# Side-chain replacements in a minibinder against a DUF3168 domain-containing protein

The target was a DUF3168 domain-containing protein from Streptomycetaceae.

Target sequence: MAWMSTVPAALAALVDTFNTAPGLADVTVFDGPVATNAAPMAALTVGYGLDDDPTGVSGSTDRPGLSASPSEEAYTVTCVASVLDGGGSVPAARGRVFAIYAEVGAALAADPRLGGAVMQAQPGSVSLTQEQGNAGALVSLSFGIDVVAFTRR

Starting binder sequence: RYSRLKAGMYVAYMVRRLGEEEGFDDAEPGTPNVEIEPLPDDPDDPNKYTYYVHFKKADRRFLFTVKNADVSYREL

In silico complex, binder last:
């Protein structure tokens, strides 16, 4: 049987973890690309970056040859937390975005193996954008979830 | 290129505000009563997104344009 990447299971587990996290109940979680009829004021995309860099998952495997042993995969899942504050308060939108990020961190700390889908998942690097438009203040935090996992035979 | 997620969030909020300002019944975006359909991208302006918006109960239709963080609209 050919090896199977752990990425599909990890993405599914991340989405499920965030959908069941009580602190994210008011956040719309997207599995990859955003649905066309979505209308969130607070969003968390999993495995999908901002349009300038749509890369959703990047990483490598340590086993390029054909081996009976499990191969290690190490990759980063790109996520984006975004909040629109209709009152135009950048500080309010920023506060909510970082509250979302803290809840992501708490959810991963409570289940760093994502129900056994991976060996470890933890938050990584961040990039913040803040803007003011005529509809309100919109703040986005792009961050990685760094994953280590082993493939099954 | 400007983020499609950001444009969608802006447009959804402004659709809600338009519905409230006009007094449209059942005008909550994200429900079946309000259609928000992305239109084809303008290849000459990567920071521009356009949306067809239909308030179904009021039977009112709008073209929304998002350019970066600025939203405008007109009735069709």
């Amino acid at each position: 049987m050919a090896w199977m990447s752990t990425v599909p299971a990890a993405l599914a587990a991340l989405v499920d973890t965030f959908n069941t996290a009580p602190g994210l109940a008011d956040v719309t979680v997207f599995d990859g690309p955003v649905a066309t009829n979505a209308a969130p004021m607070a969003a968390l995309t999993v495995g999908y970056g901002l349009d300038d860099d749509p890369t959703g998952v990047s990483g490598s495997t340590d086993r390029p040859g054909l081996s009976a042993s499990p191969s290690e995969e190490a990759y980063t899942v790109t996520c984006v937390a975004s909040v629109l504050d209709g009152g135009g308060s950048v500080p309010a939108a920023r506060g909510r975005v970082f509250a979302i990020y803290a809840e992501v961190g708490a959810a991963l700390a409570a289940d760093p193996r994502l129900g056994g889908a991976v060996m470890q998942a933890q938050p990584g690097s961040v990039s913040l954008t803040q803007e003011q438009g005529n509809a309100g203040a919109l703040v986005s935090l792009s961050f990685g979830i760094d994953v280590v996992a082993f493939t099954r035979r | 290129r400007y983020s499609r997620l950001k444009a969608g969030m802006y447009v959804a909020y402004m659709v809600r505000r338009l519905g409230e300002e006009e007094g449209f019944d059942d005008a909550e975006p994200g429900t079946p009563n309000v259609e928000i359909e992305p239109l084809p991208d303008d290849p000459d302006d990567p920071n521009k997104y356009t949306y067809y918006v239909h308030f179904k109960k009021a039977d009112r239709r709008f073209l929304f344009t998002v350019k970066n963080a600025d939203v405008s609209y007109r009735e069709l």

All structures and outcomes reported here were computed rather than measured, and remain unverified predictions.

## M9→F and A69→D

Replacing binder M9 with phenylalanine and A69 with aspartate made predicted binding far weaker than in the starting design. In the first helix, M9 had rested against target P40, M41, S82, V83 and L138; the ring reached A43 but lost V83, perhaps fitting less well than a flexible chain. Loop residue 69 lost its backbone hydrogen bond to target N134, and binder Y2 and Y10 lost theirs to target E131. Either replacement could have been responsible.

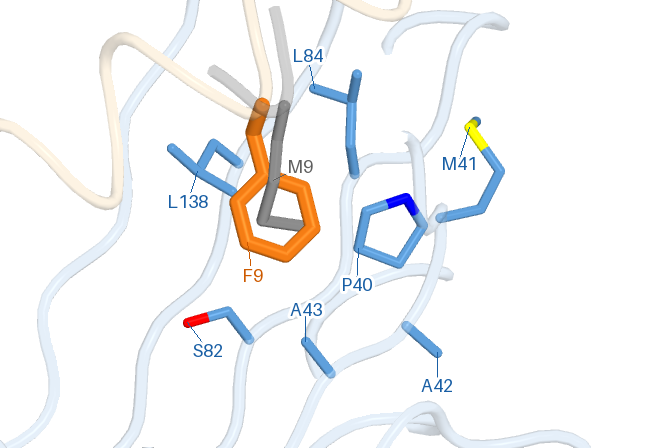
M9→F near target P40, M41, A43, S82 and L138, with the old side chain gray, the new one orange and target residues blue. Dashes in these pictures mark polar contacts in a single prediction; the discussion ignores those that don't recur across predictions.

## R1→T and R4→K

The pair R1→T and R4→K was predicted to be harmless but brought no gain, so the starting design remained the incumbent. The backbone hydrogen bond from binder residue 1 moved from target D52 to Y48, while K4 only grazed target T36. Binder Y2 left target E131 for T45, Y48 and L50, suggesting that the N-terminus had comparable alternative placements.

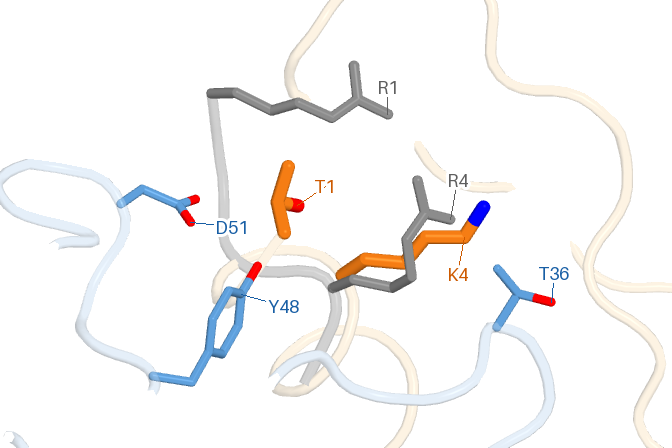
R1→T and R4→K near target T36, Y48 and D51, with the old binder laid onto the new pose.

## L5→T and K6→L

With L5→T and K6→L, predicted binding was far weaker. No reliable bound arrangement emerged, so only the original contacts could be examined. Binder L5 had lain against target V34, and K6 had formed a hydrogen bond to target T129 and a salt bridge with E131. Threonine offers less nonpolar surface, and leucine can make neither polar interaction, so both changes plausibly contributed.

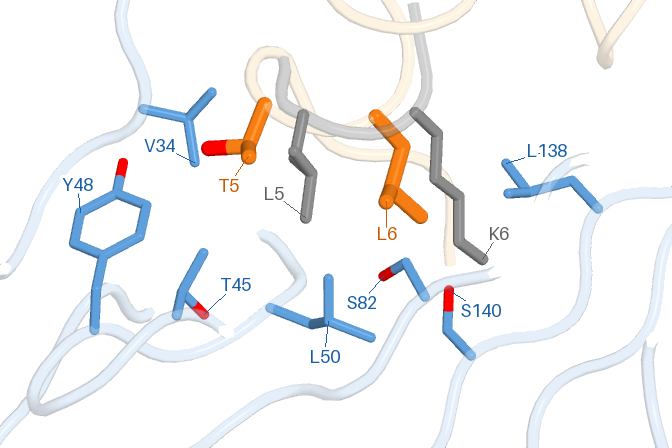
L5→T and K6→L near target V34, L50 and L138.

## L5→A and Y10→F

Combining L5→A with Y10→F was predicted to be harmful. Alanine gave up the contact with target V34. Phenylalanine preserved packing against target L84, A135 and L138 but, lacking a hydroxyl, lost the hydrogen bond to E131. New hydrogen bonds from binder S3 and D70 to the target backbone apparently did not compensate.

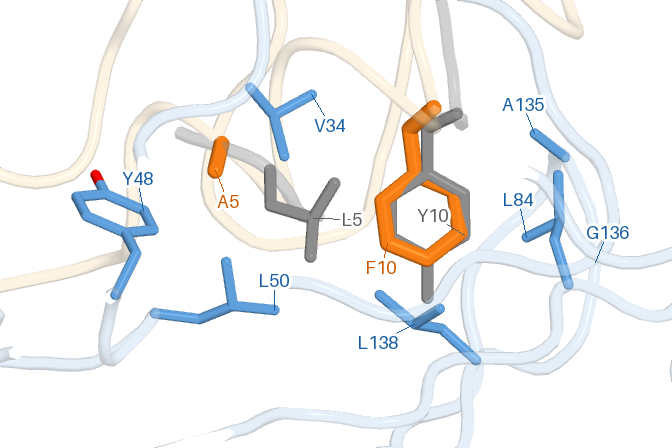
L5→A and Y10→F near target V34, L84, A135 and L138.

## Y13→N and E37→L

Predicted binding became stronger with Y13→N and E37→L, and this variant became the incumbent. On the first helix, Y13 had covered target M41, L84, G86 and A135. The smaller asparagine retained L84 and hydrogen-bonded to the backbone of A135, while binder R17 gained bonds to the backbone of target G86 and N134. Removing the ring may have opened access to these polar groups. Binder residue 37, in a strand, had no persistent target contact in either form, although an indirect contribution could not be excluded.

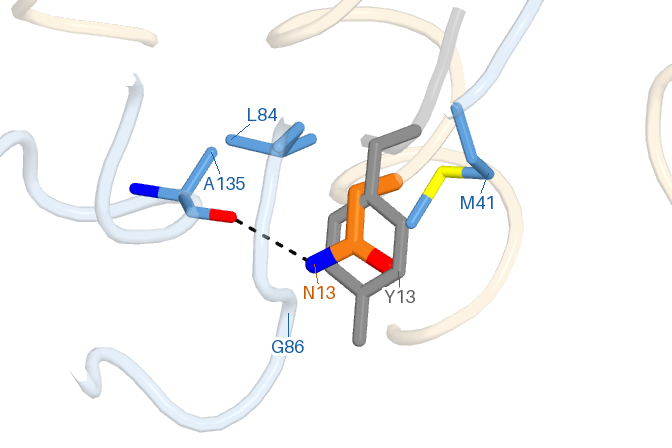
Y13→N near target M41, L84, G86 and A135.

## Y10→L and V71→I

The variant carrying Y10→L and V71→I had weaker predicted binding than the new incumbent. Leucine still touched target A135 and L138 but lost L84, G133 and E131, including the hydrogen bond. Binder residue 71 kept its backbone bond to target N134, making the shorter, hydroxyl-free side chain at position 10 the likelier cause.

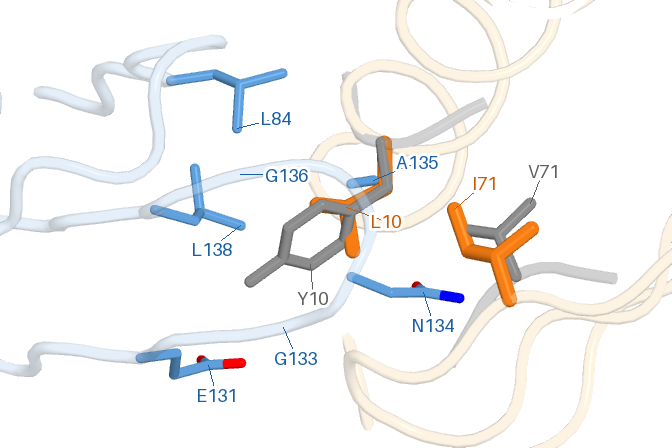
Y10→L and V71→I near target L84, E131, N134, A135 and L138.

## G8→Q

The single replacement G8→Q was predicted to be helpful and was carried forward. Glycine, in the first helix, had scarcely reached target A38. Glutamine lay against target V34 and hydrogen-bonded to the backbone of A35 and A38, its long amide side chain suiting a loop with exposed peptide groups. It may also have steadied the helix, which glycine tends to destabilize. Binder K6 meanwhile exchanged a salt bridge with target D51 for contacts with L50, T129 and E131.

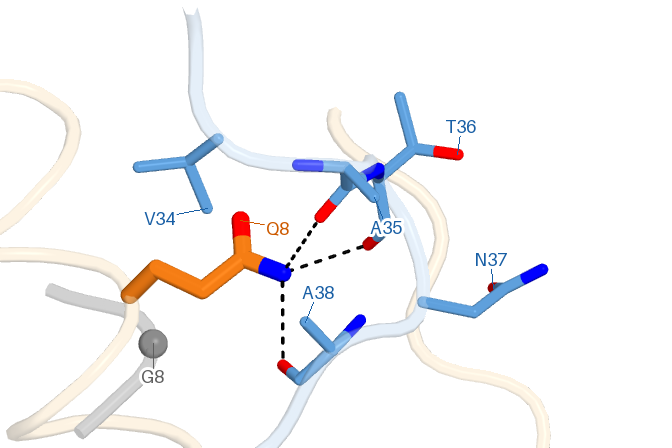
G8→Q beside the target loop from V34 to A38.

## R4→Q and M9→A

Introducing R4→Q and M9→A weakened predicted binding. Q4 acquired a contact with target T36, but alanine surrendered nearly all the packing of methionine against target P40, M41, S82, V83, L84 and L138. Leaving this largely nonpolar patch unfilled probably outweighed the gain, though the replacements were not separated.

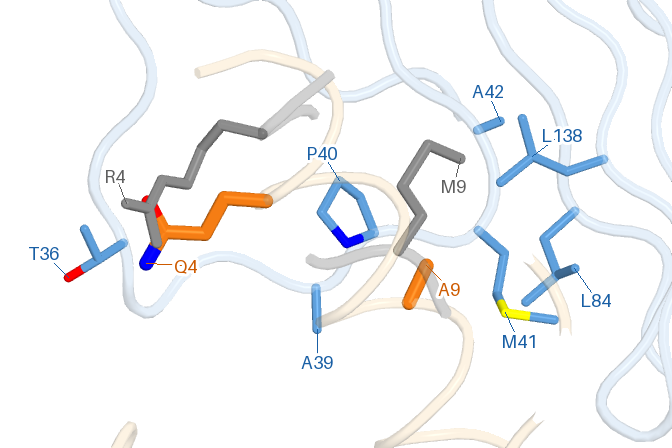
R4→Q and M9→A near target T36, P40, M41, L84 and L138.

## R1→F and P38→S

Together, R1→F and P38→S were predicted to be harmful. Phenylalanine settled against target D51, an acidic partner poorly matched to a nonpolar ring. Serine lost the contact that binder P38 had made with target T36, and binder R17 lost a hydrogen bond to the backbone of target A135. The cost could not be assigned to either replacement.

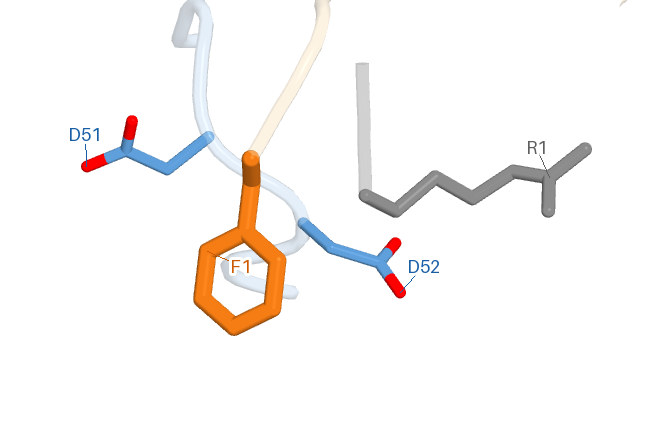
R1→F near target D51 and D52.

## Y10→G

On its own, Y10→G gave weaker predicted binding. Both the packing against target L84, A135 and L138 and the hydrogen bond to E131 essentially vanished, as did the bond from binder R17 to target A135. With the phenylalanine and leucine variants, this suggested that the site favored a ring and a hydroxyl together. Glycine may additionally have loosened the helix.

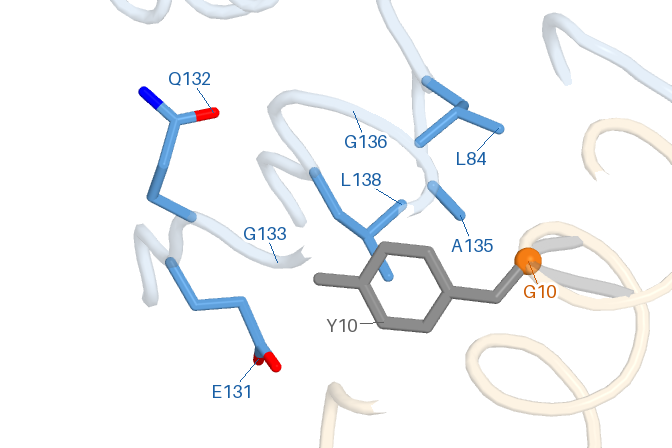
Y10→G near target L84, E131, A135 and L138.

## M14→I and A69→S

Predicted binding was also weaker with M14→I and A69→S. Binder M14 had touched target N134 and A135, whereas the shorter, branched isoleucine reached only A135, and the bond from binder R17 to that residue disappeared. Serine, like alanine, merely skirted the target segment from E131 to N134, so the contacts pointed tentatively to position 14.

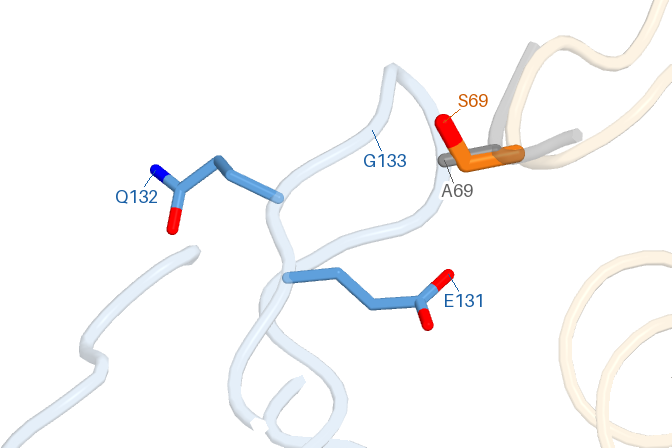
A69→S near target E131, Q132 and G133.

## L5→D and V71→L

The replacements L5→D and V71→L were predicted to be harmful. Aspartate hydrogen-bonded to the backbone of target V34 and touched P33 and Y48, but lost the contact leucine had made with V80. Binder residue 71 again kept its backbone bond to target N134. Placing a charge against nonpolar surface probably cost more than the new polar contacts returned.

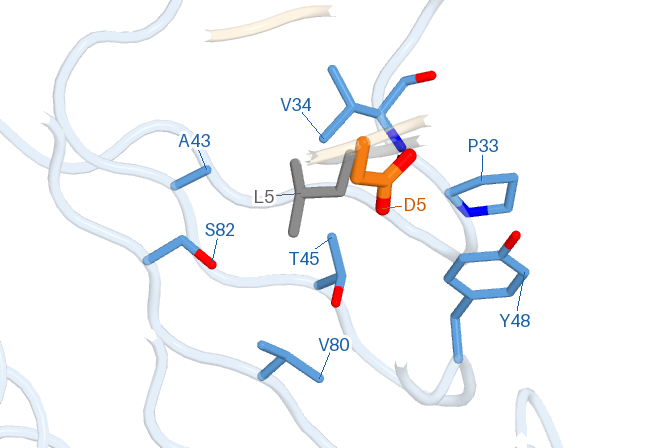
L5→D near target P33, V34, Y48 and V80.

## R4→Y and K6→Y

Tyrosines at both positions, R4→Y and K6→Y, led to weaker predicted binding. Binder Y4 hardly engaged the target. Y6 kept the packing against target L50 and L138 and hydrogen-bonded to S140, but forfeited the bond to T129 and the salt bridge with E131. A neutral ring appeared to be a poor substitute for lysine here.

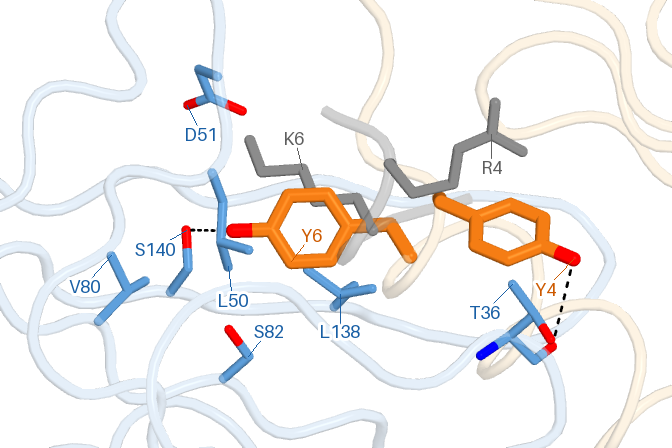
R4→Y and K6→Y near target T36, L50, L138 and S140.

## A69→D

Tested alone, A69→D was predicted to be harmful. Alanine had made only glancing contact, whereas aspartate pressed against target E131, bringing like charges together, and binder Y2 lost its packing on that glutamate. Repulsion was the likely explanation, and may also have contributed when this replacement accompanied M9→F.

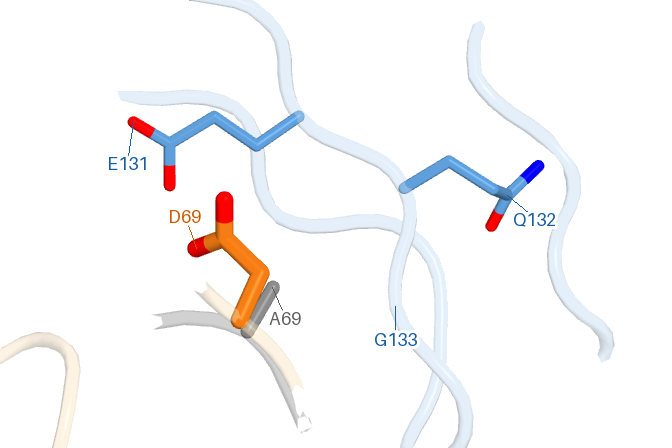
A69→D near target E131, Q132 and G133.

## Y49→R and F62→Y

With Y49→R and F62→Y, predicted binding was stronger, and both entered the incumbent. Neither of these binder strand positions made lasting contact with the target before or after. Elsewhere, binder R1 gained packing against target D52, and binder L5 against target S82. An indirect effect through the binder's fold was possible, but the contacts did not explain the improvement.

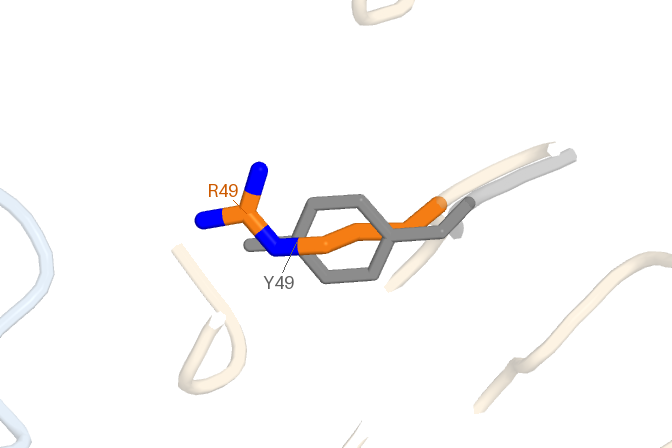
Y49→R, with no target residue close enough to be drawn.

## K6→E

Reversing a charge with K6→E weakened predicted binding. Glutamate still lay against target L50 and L138 and found a hydrogen bond to S140, but lost the interactions with T129 and E131. As leucine and tyrosine here had also accompanied weaker predicted binding, a positive charge facing target E131 seemed important.

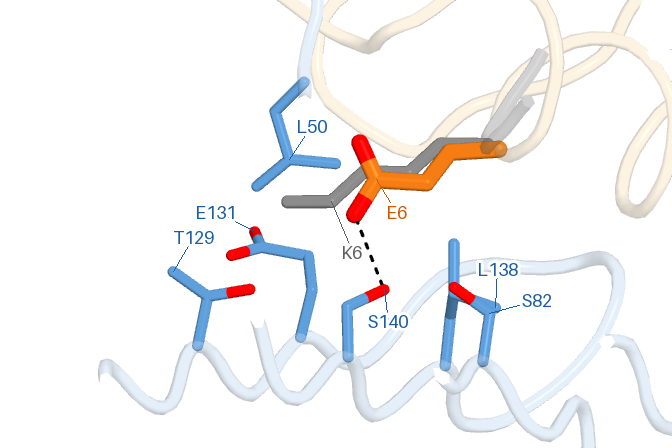
K6→E near target L50, T129, E131, L138 and S140.

## L5→Y

The replacement L5→Y was predicted to be very harmful. Tyrosine kept leucine's contacts with target V34, V80 and S82, added A43, T45 and L50, and hydrogen-bonded to S82. However, binder Q8 lost target V34, and binder M9 lost target P40 and V83. The larger ring may have unseated its helical neighbors, so that wider contact at one position came at the expense of the overall fit.

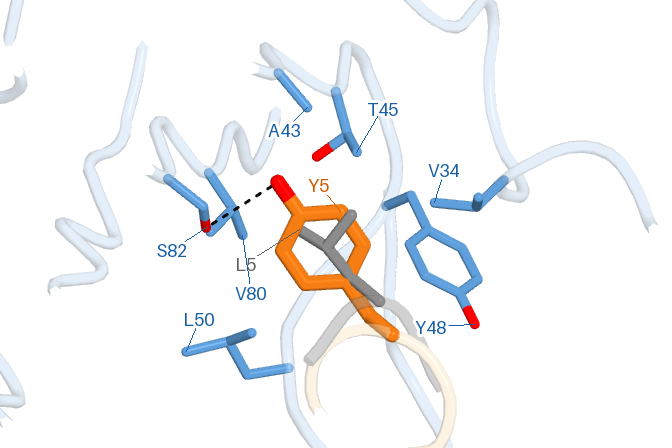
L5→Y near target V34, A43, T45, L50, V80 and S82.

## T31→E and D70→E

Predicted binding was essentially unchanged by T31→E and D70→E, and the incumbent was retained. Binder loop residue 31 lost its backbone hydrogen bond to target N37, while the longer E70 rested against target N134 without the hydrogen bond of D70. Both bonds therefore appeared dispensable.

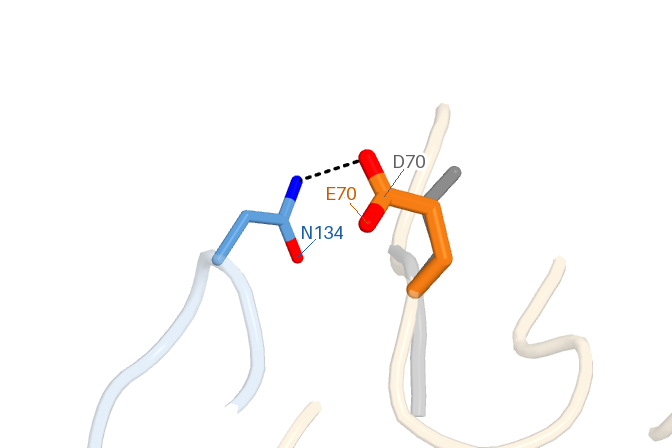
D70→E near target N134.

## V34→W

Replacing the binder's V34 with tryptophan was predicted to be harmful. This strand position lost its backbone hydrogen bond to target N37, and binder P29 no longer touched target A39. Since the original contact ran through the main chain, the bulky indole probably acted by disturbing the local shape of the binder.

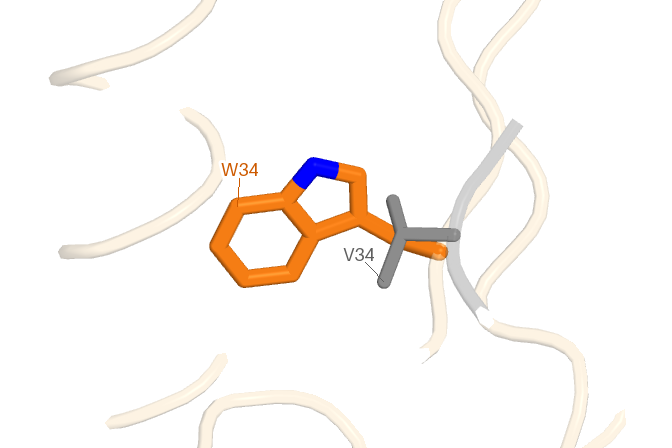
V34→W in the binder, with no target residue near enough to be shown.

## The final design and the preferences of the target

The best design carried G8→Q, Y13→N, E37→L, Y49→R and F62→Y. Its interface was modelled with confidence, and its predicted binding was far stronger than that of the starting design.

Final binder sequence: RYSRLKAQMYVANMVRRLGEEEGFDDAEPGTPNVEILPLPDDPDDPNKRTYYVHFKKADRRYLFTVKNADVSYREL

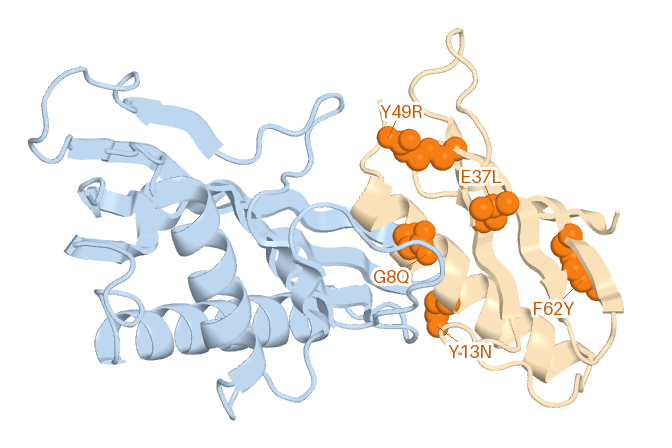
The final complex, with the target pale blue, the binder pale orange and side chains differing from the start shown as orange spheres.

The predictions favored an interface carried by the binder's first helix. Position 5 suited a medium-sized nonpolar leucine against target V34 and V80, and position 9 a flexible methionine across target P40, M41, L84 and L138. Target E131 was best served by lysine at position 6 and tyrosine at position 10, whose ring also covered L84, A135 and L138. Exposed target backbone suited polar partners: glutamine at position 8 for A38 and, with less direct evidence, asparagine at 13 and arginine at 17 for the region around G86, N134 and A135. Methionine at 14 and valine at 34 of the binder appeared worth keeping.

The predictions argued against acidic residues facing target E131 at binder positions 6 and 69, against trimming Y10, and against bulky rings at positions 5 and 34. Variants with paired replacements also cautioned against a smaller or charged residue at position 5, and against either alanine or phenylalanine at position 9.